Notes on a nanobody designed against a ketosteroid isomerase-like protein

The target was a ketosteroid isomerase-like protein from Pseudonocardiales.

Target sequence: MRLLDGVAAKRWDELPLLYAEDAHVTHPPHGPELNGREELRRHFAAAAEHGFDVRAEDVIVHETADPEVVIGEFRYRGTSGDQEIDAPRIFVMRIRGGLIVESRDYRVG

Starting nanobody: QVQLQESGGGLVQAGGSLRLSCTVSGRTDSIIFMGWFRQAAGKGREFVAAMNWISGRTYHTDSVKGRFTISKDSAKNTMYLQMNSLKPEDTAVYYCAHLVPFGGSFDDGNAGNWGQGTQVTVSS

Co-folded model of the target and the binder:
């Protein structure tokens, strides 16, 4: 999971390159939608400026019957500014040519 | 960092309209989500509306949907909140914010910067 390693290492400016140029990221049911690398670049840059200092813990990766689709279960732990973060997540991702082309990023709870 | 200045608040009768403005300056090349929160006396901040600064897609909380419209003027680096059909329960301090919804939602304090706030008071 290069995405989660990059967040933990604060490689915010490298994370957009893990996605296809026209990748589509959503946060169901009504959260933010991001289309393409430039929107993702800005999203990760804002997270860096906000002072997110988190790492993924309890990571479980599931392969699925569709070889392009993987599911990651994990939780973010750390801080966001002065606020402590302990937040479970489920990402449902489609990988094509080594890049994330779609991701549905669910928060749990 | 992004610097934010709200204006346009005031006293208005129920059923009336106001337009809030937020002038955005500083490092604006990393903006993707901007929005508005409000805080009524004795309560926490409540999400009102957000927009994707590139695509123009908008998001509104259910209680303002159809009544409030978020928009921007890119030439002026200014975001607006048009508030129509105002109700007394819309009375609050309204804040513009550079939103950082890394947690997957607009509806809590994940903002990189906040404005000073502008008071909106809706009388019956």
């Amino acid at each position: 999971m290069r995405l989660l390693d990059g967040v933990a290492a604060k490689r915010w400016d490298e994370l957009p390159l893990l996605y296809a140029e026209d990748a589509h990221v959503t946060h169901p049911p009504h959260g933010p939608e991001l289309n393409g690398r430039e929107e993702l670049r800005r999203h990760f840059a804002a997270a860096a400026e906000h002072g997110f200092d988190v790492r993924a813990e309890d990571v479980i990766v599931h392969e699925t019957a569709d070889p392009e689709v993987v599911i990651g279960e994990f939780r973010y732990r750390g801080t966001s500014g002065d606020q402590e973060i302990d937040a479970p997540r489920i990402f449902v991702m489609r990988i094509r040519g080594g890049l994330i082309v779609e991701s549905r990023d669910y928060r749990v709870g | 960092q992004v610097q934010l200045q709200e204006s346009g608040g005031g006293l208005v009768q129920a059923g009336g309209s106001l337009r809030l403005s937020c002038t955005v300056s500083g490092r604006t090349d990393s903006i993707i989500f901007m929005g508005w929160f409000r805080q009524a006396a004795g309560k926490g901040r409540e999400f009102v509306a957000a927009m994707n600064w590139i695509s123009g897609r908008t998001y509104h909380t259910d209680s303002v949907k159809g009544r409030f419209t978020i928009s921007k003027d890119s030439a002026k680096n200014t975001m607006y909140l048009q508030m129509n059909s105002l109700k007394p329960e819309d009375t609050a301090v309204y804040y513009c914010a550079h939103l950082v919804p890394f947690g997957g939602s607009f509806d809590d304090g994940n903002a990189g910067n906040w404005g000073q706030g502008t008071q909106v008071t809706v009388s019956s």

The site combined a helical stretch of the target (E39 to H50), a neighbouring strand (P32 to L34) and aromatic side chains including W12, F52 and Y76. At the start, the nanobody's CDR1 and CDR2 lay against the helix and strand, while CDR3 reached the aromatics and the target's R89 and R107. Both chains are numbered sequentially, without an antibody numbering scheme.

All structures and outcomes here came from a structural model, so the effects are plausible predictions that no experiment has checked. Each candidate carried one or more nanobody substitutions and was compared with the incumbent, the best design up to that point.

1. P101Y, in CDR3, was predicted to bind better and became the incumbent. The proline had rested against the target's P32 and H43, whereas the tyrosine lay against P32 and H27. Flat aromatic rings pair well with proline and histidine, which may explain the gain. Next door, the binder's F102 gave up the target's H43 and F44 but gained a backbone hydrogen bond to its R89.

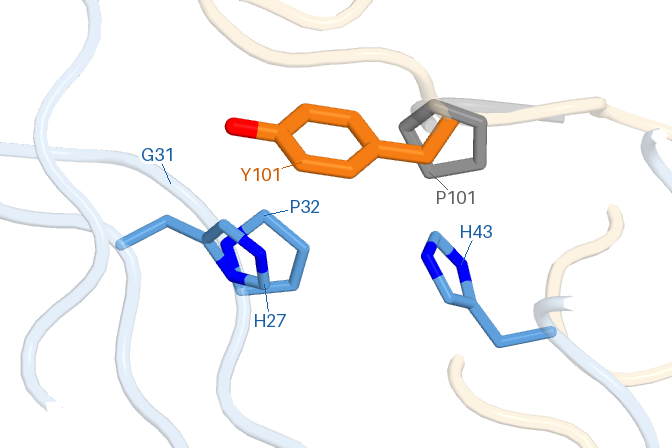
P101Y near the target's H27, G31, P32 and H43, with the old side chain gray, the new one orange and target residues blue. In every panel, a dashed line is a polar contact in that particular model; some don't hold up in repeat predictions, and the text doesn't count them.

2. With I32L+V100Q, in CDR1 and CDR3, the nanobody was predicted to bind far worse. The leucine kept all of isoleucine's partners, the target's L34, E39, R42 and H43. The valine had touched the target's A46, A47, H50 and F52, but glutamine retained only H50. Lost nonpolar packing was a plausible cause, although this pair could not separate the substitutions.

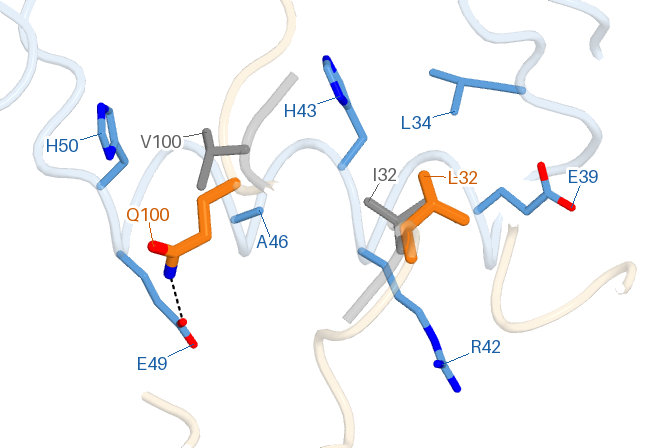
I32L+V100Q with the target's L34, E39, R42, H43, A46, E49 and H50.

3. G104R, in CDR3, gave a candidate predicted to bind worse. The glycine had only grazed the target's G31 and R107. Arginine reached the target's P29 and formed hydrogen bonds with the backbone of its H30, G31 and G109. These additions did not pay off, perhaps because the loop needed glycine's small size or flexibility.

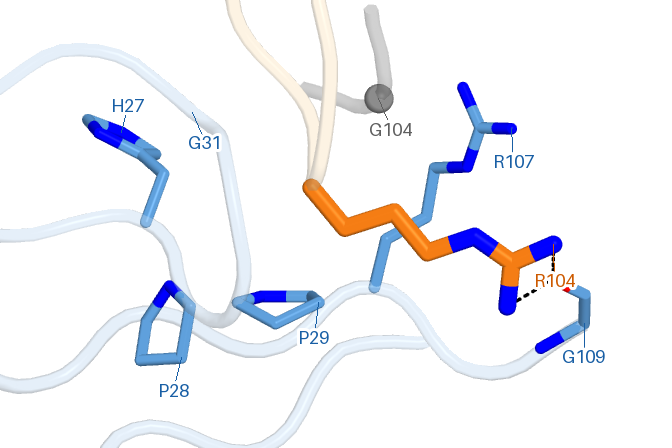
G104R with the target's H27, P28, P29, G31, R107 and G109.

4. G109R, also in CDR3, was predicted to bind better and joined P101Y in the incumbent. The glycine had made no lasting contact, while the long, polar arginine hydrogen-bonded to the target's Q83. The binder's N110 also settled against the target's H50 and bonded to its backbone. The new reach to Q83 probably helped offset losses elsewhere, including the bond from the binder's F102 to the target's R89.

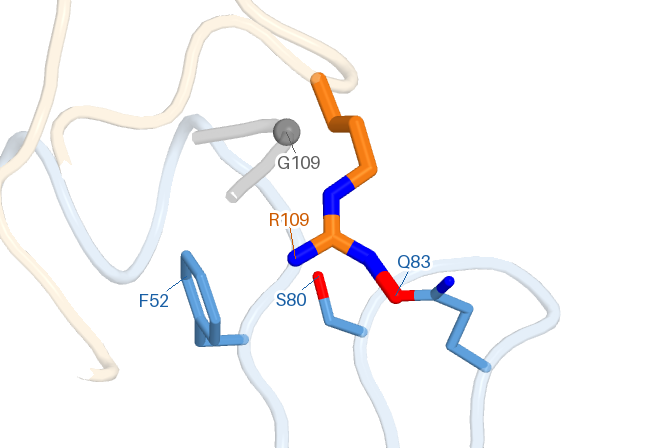
G109R near the target's F52, S80 and Q83, with the old binder laid onto the new pose.

5. The CDR3 substitution D108E was predicted to bind far worse. Aspartate had only brushed the target's H50, and glutamate, with the same charge on a longer arm, found no stable partner. The binder's N110 lost its hydrogen bond to the H50 backbone, but such modest changes did not explain so large a drop.

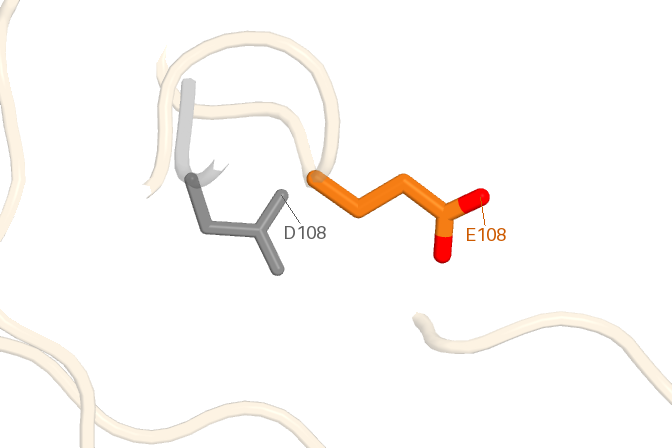
D108E, with the old binder laid onto the new pose and no target residue close enough to draw.

6. A candidate carrying G112N, late in CDR3, was predicted to bind worse. Where glycine had made no consistent contact, asparagine lay against the target's E49 and H50 and hydrogen-bonded to H50 and the backbone of A46. Meanwhile the binder's H98 and N110 both lost hydrogen bonds to H50. The new amide seemed to replace existing interactions rather than add to them.

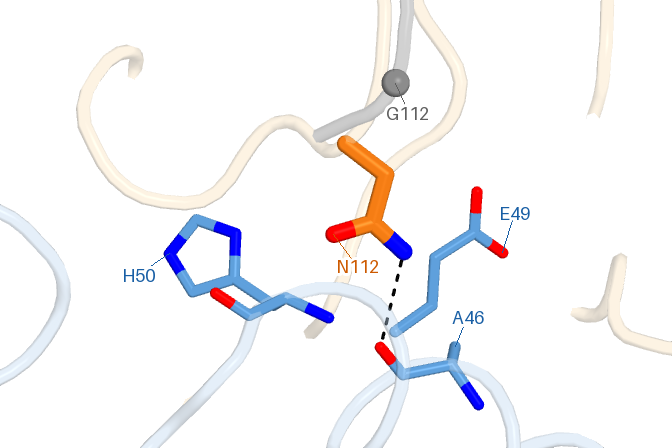
G112N near the target's A46, E49 and H50, with the old binder laid onto the new pose.

7. N110S, in CDR3, was predicted to bind about as well as the incumbent, which stayed in place. The shorter serine lost asparagine's packing and hydrogen bond with the target's H50. The pose shifted, bringing the binder's Q1 against the target's E49 and H50 and drawing its V100 away from A47 and F52. The contacts of N110 therefore appeared replaceable.

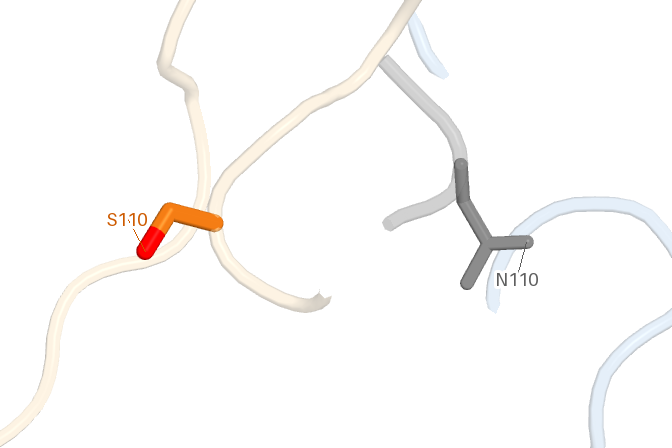
N110S, with the old binder laid onto the new pose and no target residue near enough to show.

8. S30D, in CDR1, left the nanobody predicted to bind far worse. Serine had sat at the fringe of the target's R42 and E49. Aspartate formed a salt bridge with the target's R41 and touched A45, but the binder's N110 came away from the target's H50. A salt bridge must repay the cost of stripping water from both charges, and this one may not have done so.

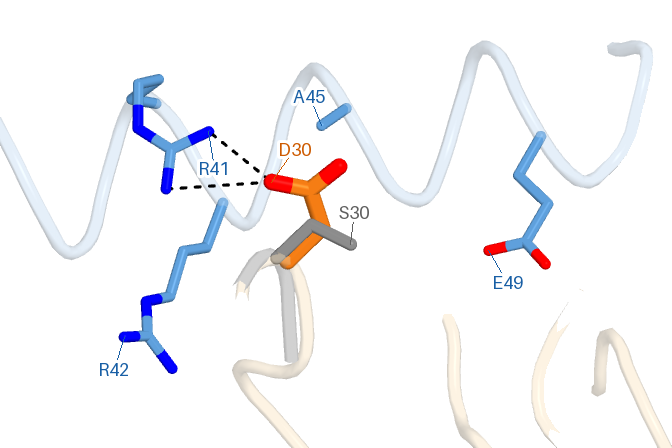
S30D with the target's R41, R42, A45 and E49.

9. For G104W, in CDR3, the prediction was far worse binding. Glycine had scarcely met the target's R107, whereas tryptophan pressed against its H27 and P32. The binder's Y101 lost the target's G31 and P32, suggesting that the two rings competed for one surface. Both large residues tried at 104 had now added contacts and fared worse than glycine.

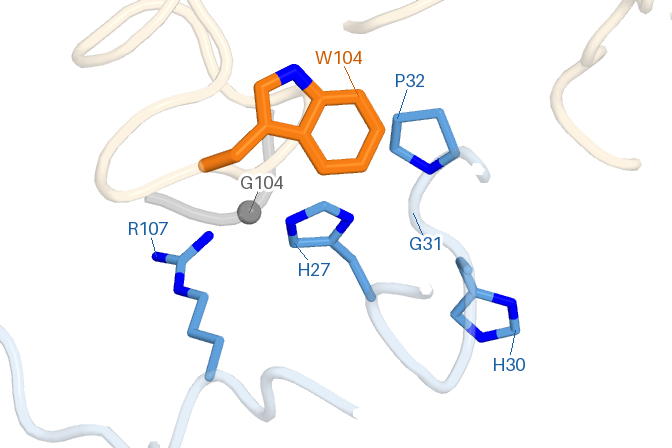
G104W with the target's H27, H30, G31, P32 and R107.

10. V100Q alone, in CDR3, was predicted to bind far worse. Glutamine kept valine's contacts with the target's A46 and H50, traded packing on A47 for a hydrogen bond between the backbones, and lost F52. The binder's R109 also came near the target's like-charged R107. As in candidate 2, a polar replacement that left F52 uncovered seemed a poor fit.

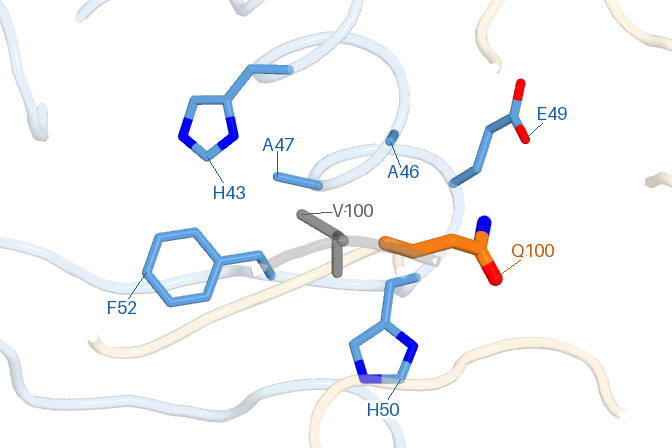
V100Q with the target's H43, A46, A47, E49, H50 and F52.

11. The nanobody with G103M, in CDR3, was predicted to bind far worse. The glycine backbone had hydrogen-bonded to the target's R107. With methionine that bond went to R89 instead, and the side chain lay against the target's F52 and I85. The binder's F102 lost I85, so methionine may have crowded its neighbour or restricted a turn that suited glycine.

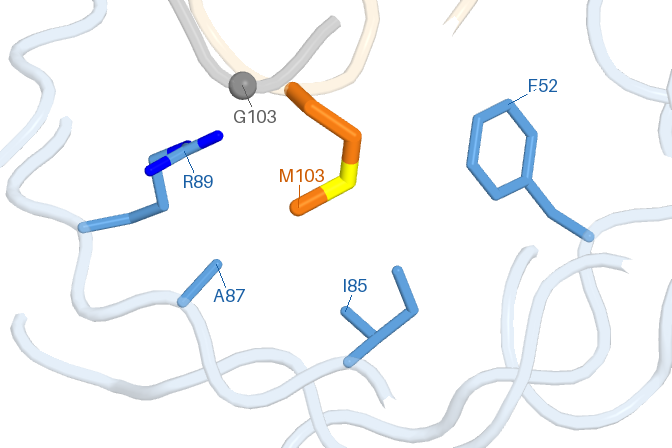
G103M with the target's F52, I85, A87 and R89.

12. S30F, in CDR1, was predicted to bind far worse. Phenylalanine spread over the target's A45, A46 and E49, where serine had made only glancing contact with R42 and E49. In CDR3, the binder's H98 lost its bond to the target's H50, and its F102 left the target's I85. Since aspartate had also done badly, position 30 seemed to prefer a small, neutral residue.

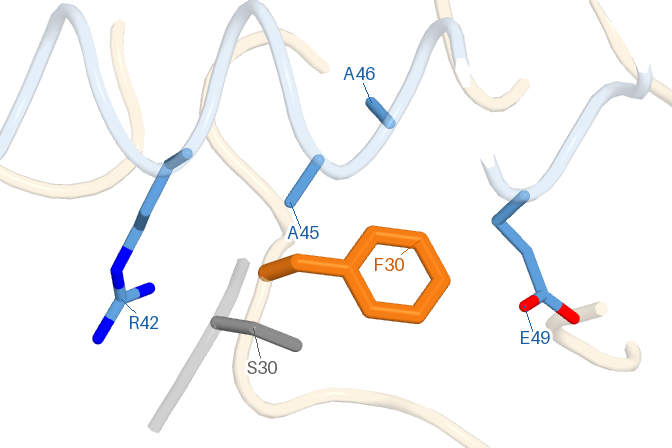
S30F with the target's R42, A45, A46 and E49.

13. Far worse binding was predicted for L99S, in CDR3, and the complex could no longer be modelled with confidence. Leucine had hardly touched the target's A46 and H50, so direct contacts did not account for this. Its nonpolar bulk may have supported the loop from within the nanobody.

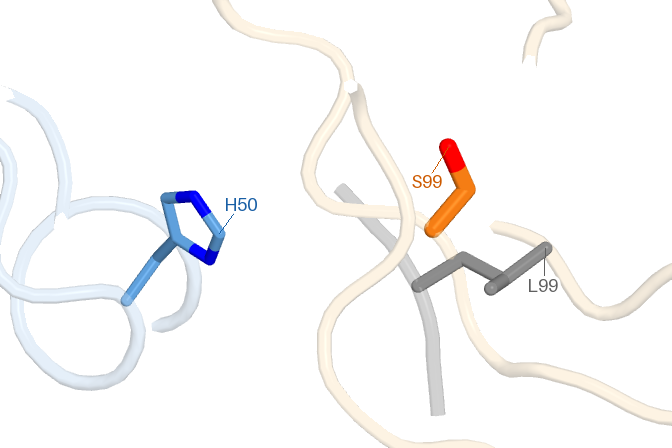
L99S near the target's H50.

14. Y101F, in CDR3, was predicted to bind far worse. Tyrosine had covered the target's H27, G31 and P32, but phenylalanine held only P32, and the binder's H98 and N110 lost their bonds to the target's H50. The missing hydroxyl may have helped seat the ring, although no hydrogen bond from it to the target had appeared.

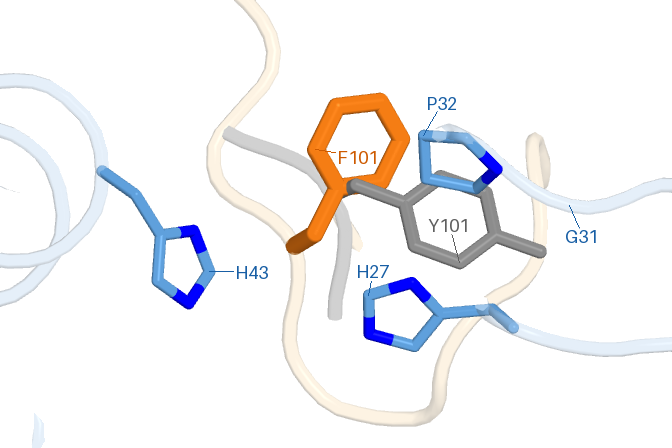
Y101F with the target's H27, G31, P32 and H43.

15. With I54S, in CDR2, the candidate was predicted to bind far worse and had no reliable pose. Isoleucine had lain against the target's E39 and R42. Charged side chains have hydrocarbon stems that a nonpolar residue can cover, and serine was probably too small and polar for that job.

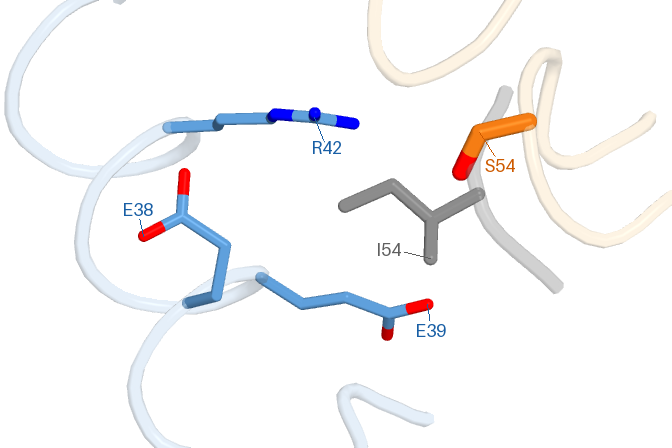
I54S with the target's E38, E39 and R42.

16. V100Q+G112N, both in CDR3, was predicted to bind better and became the incumbent, although each substitution alone had been unfavorable. Glutamine now kept valine's contact with the target's F52, along with A46 and H50. Asparagine, replacing a glycine with no lasting contact, lay against the target's E49 and H50 and bonded to the A46 backbone. The binder's F102 gained the target's V7, W12 and A47 while releasing I85. Together the amides apparently seated the loop in a way that neither achieved alone.

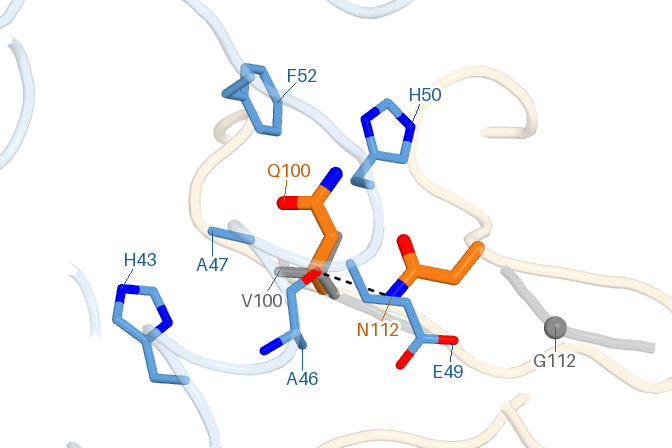
V100Q+G112N with the target's H43, A46, A47, E49, H50 and F52.

17. The CDR3 pair H98F+Y101F was predicted to bind far worse. Histidine had skimmed the target's A46 and E49, and its replacement made no stable contact. F101 kept tyrosine's partners, the target's H27 and P32, and added G31. However, the binder's R109 lost the target's Q83, and its N112 lost the bond to A46. Blame could not be divided, though Y101F alone had already been costly in an earlier incumbent.

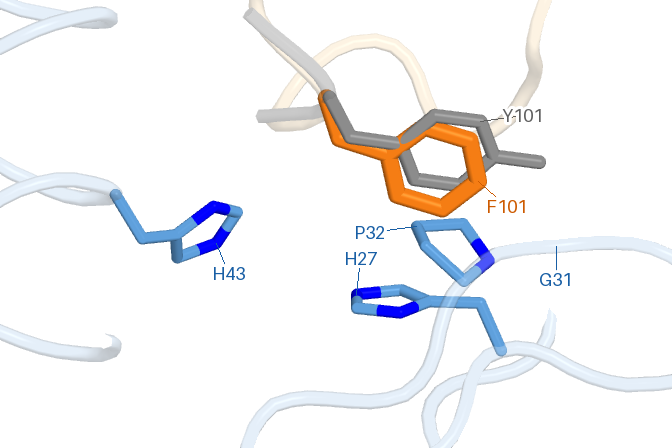
Y101F with the target's H27, G31, P32 and H43.

18. D29E+F102G, in CDR1 and CDR3, was predicted to bind far worse. Position 29 kept its backbone hydrogen bond to the target's R41. The phenylalanine had nestled among the target's V7, W12, A47, F52, V54 and Y76, which glycine had no side chain to reach, and the backbone bonds from the binder's 102 and 103 to the target's R89 disappeared. Emptying this hydrophobic pocket was the likelier cause, though neither substitution was tried alone.

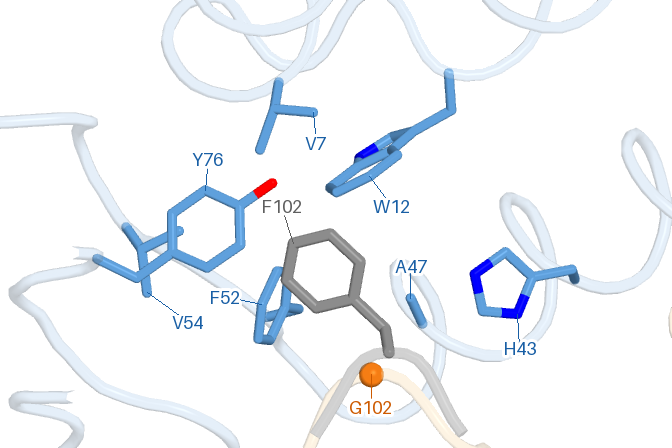
F102G with the target's V7, W12, H43, A47, F52, V54 and Y76.

The best design overall was candidate 16, carrying V100Q+P101Y+G109R+G112N. It was predicted to bind far better than the starting nanobody, and its interface was modelled with confidence.

Final nanobody: QVQLQESGGGLVQAGGSLRLSCTVSGRTDSIIFMGWFRQAAGKGREFVAAMNWISGRTYHTDSVKGRFTISKDSAKNTMYLQMNSLKPEDTAVYYCAHLQYFGGSFDDRNANNWGQGTQVTVSS

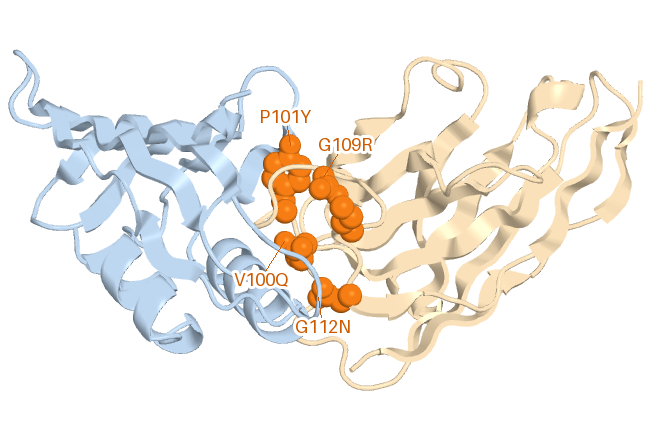
The whole final complex, with the target pale blue, the binder pale orange and side chains that differ from the start as orange spheres.

For this target, the predictions favored an interface centred on CDR3. The binder's F102 supplied a large hydrophobic ring for the pocket around the target's W12, F52 and Y76, and tyrosine at 101 suited the target's H27 and P32 better than proline or phenylalanine. A long, polar arginine at 109 reached the target's Q83. The amides Q100 and N112 covered the target's helix from A46 to H50, but were favored only as a pair.

Outside CDR3, the modelled interface rested on the binder's nonpolar I32 and I54 against the target's E39 and R42, its aromatic F33 and Y59 against P32, and its R57 in a salt bridge with E33, while the CDR1 backbone bonded to R41 and R42. Of these side chains, only I54 was probed alone.

The predictions argued against bulk at the binder's G103 and G104, an acidic or large residue at S30, a longer acid at D108, and serine in place of I54 or L99. Added contacts often accompanied weaker predicted binding, so a substitution had to be judged by what the whole interface gained and lost.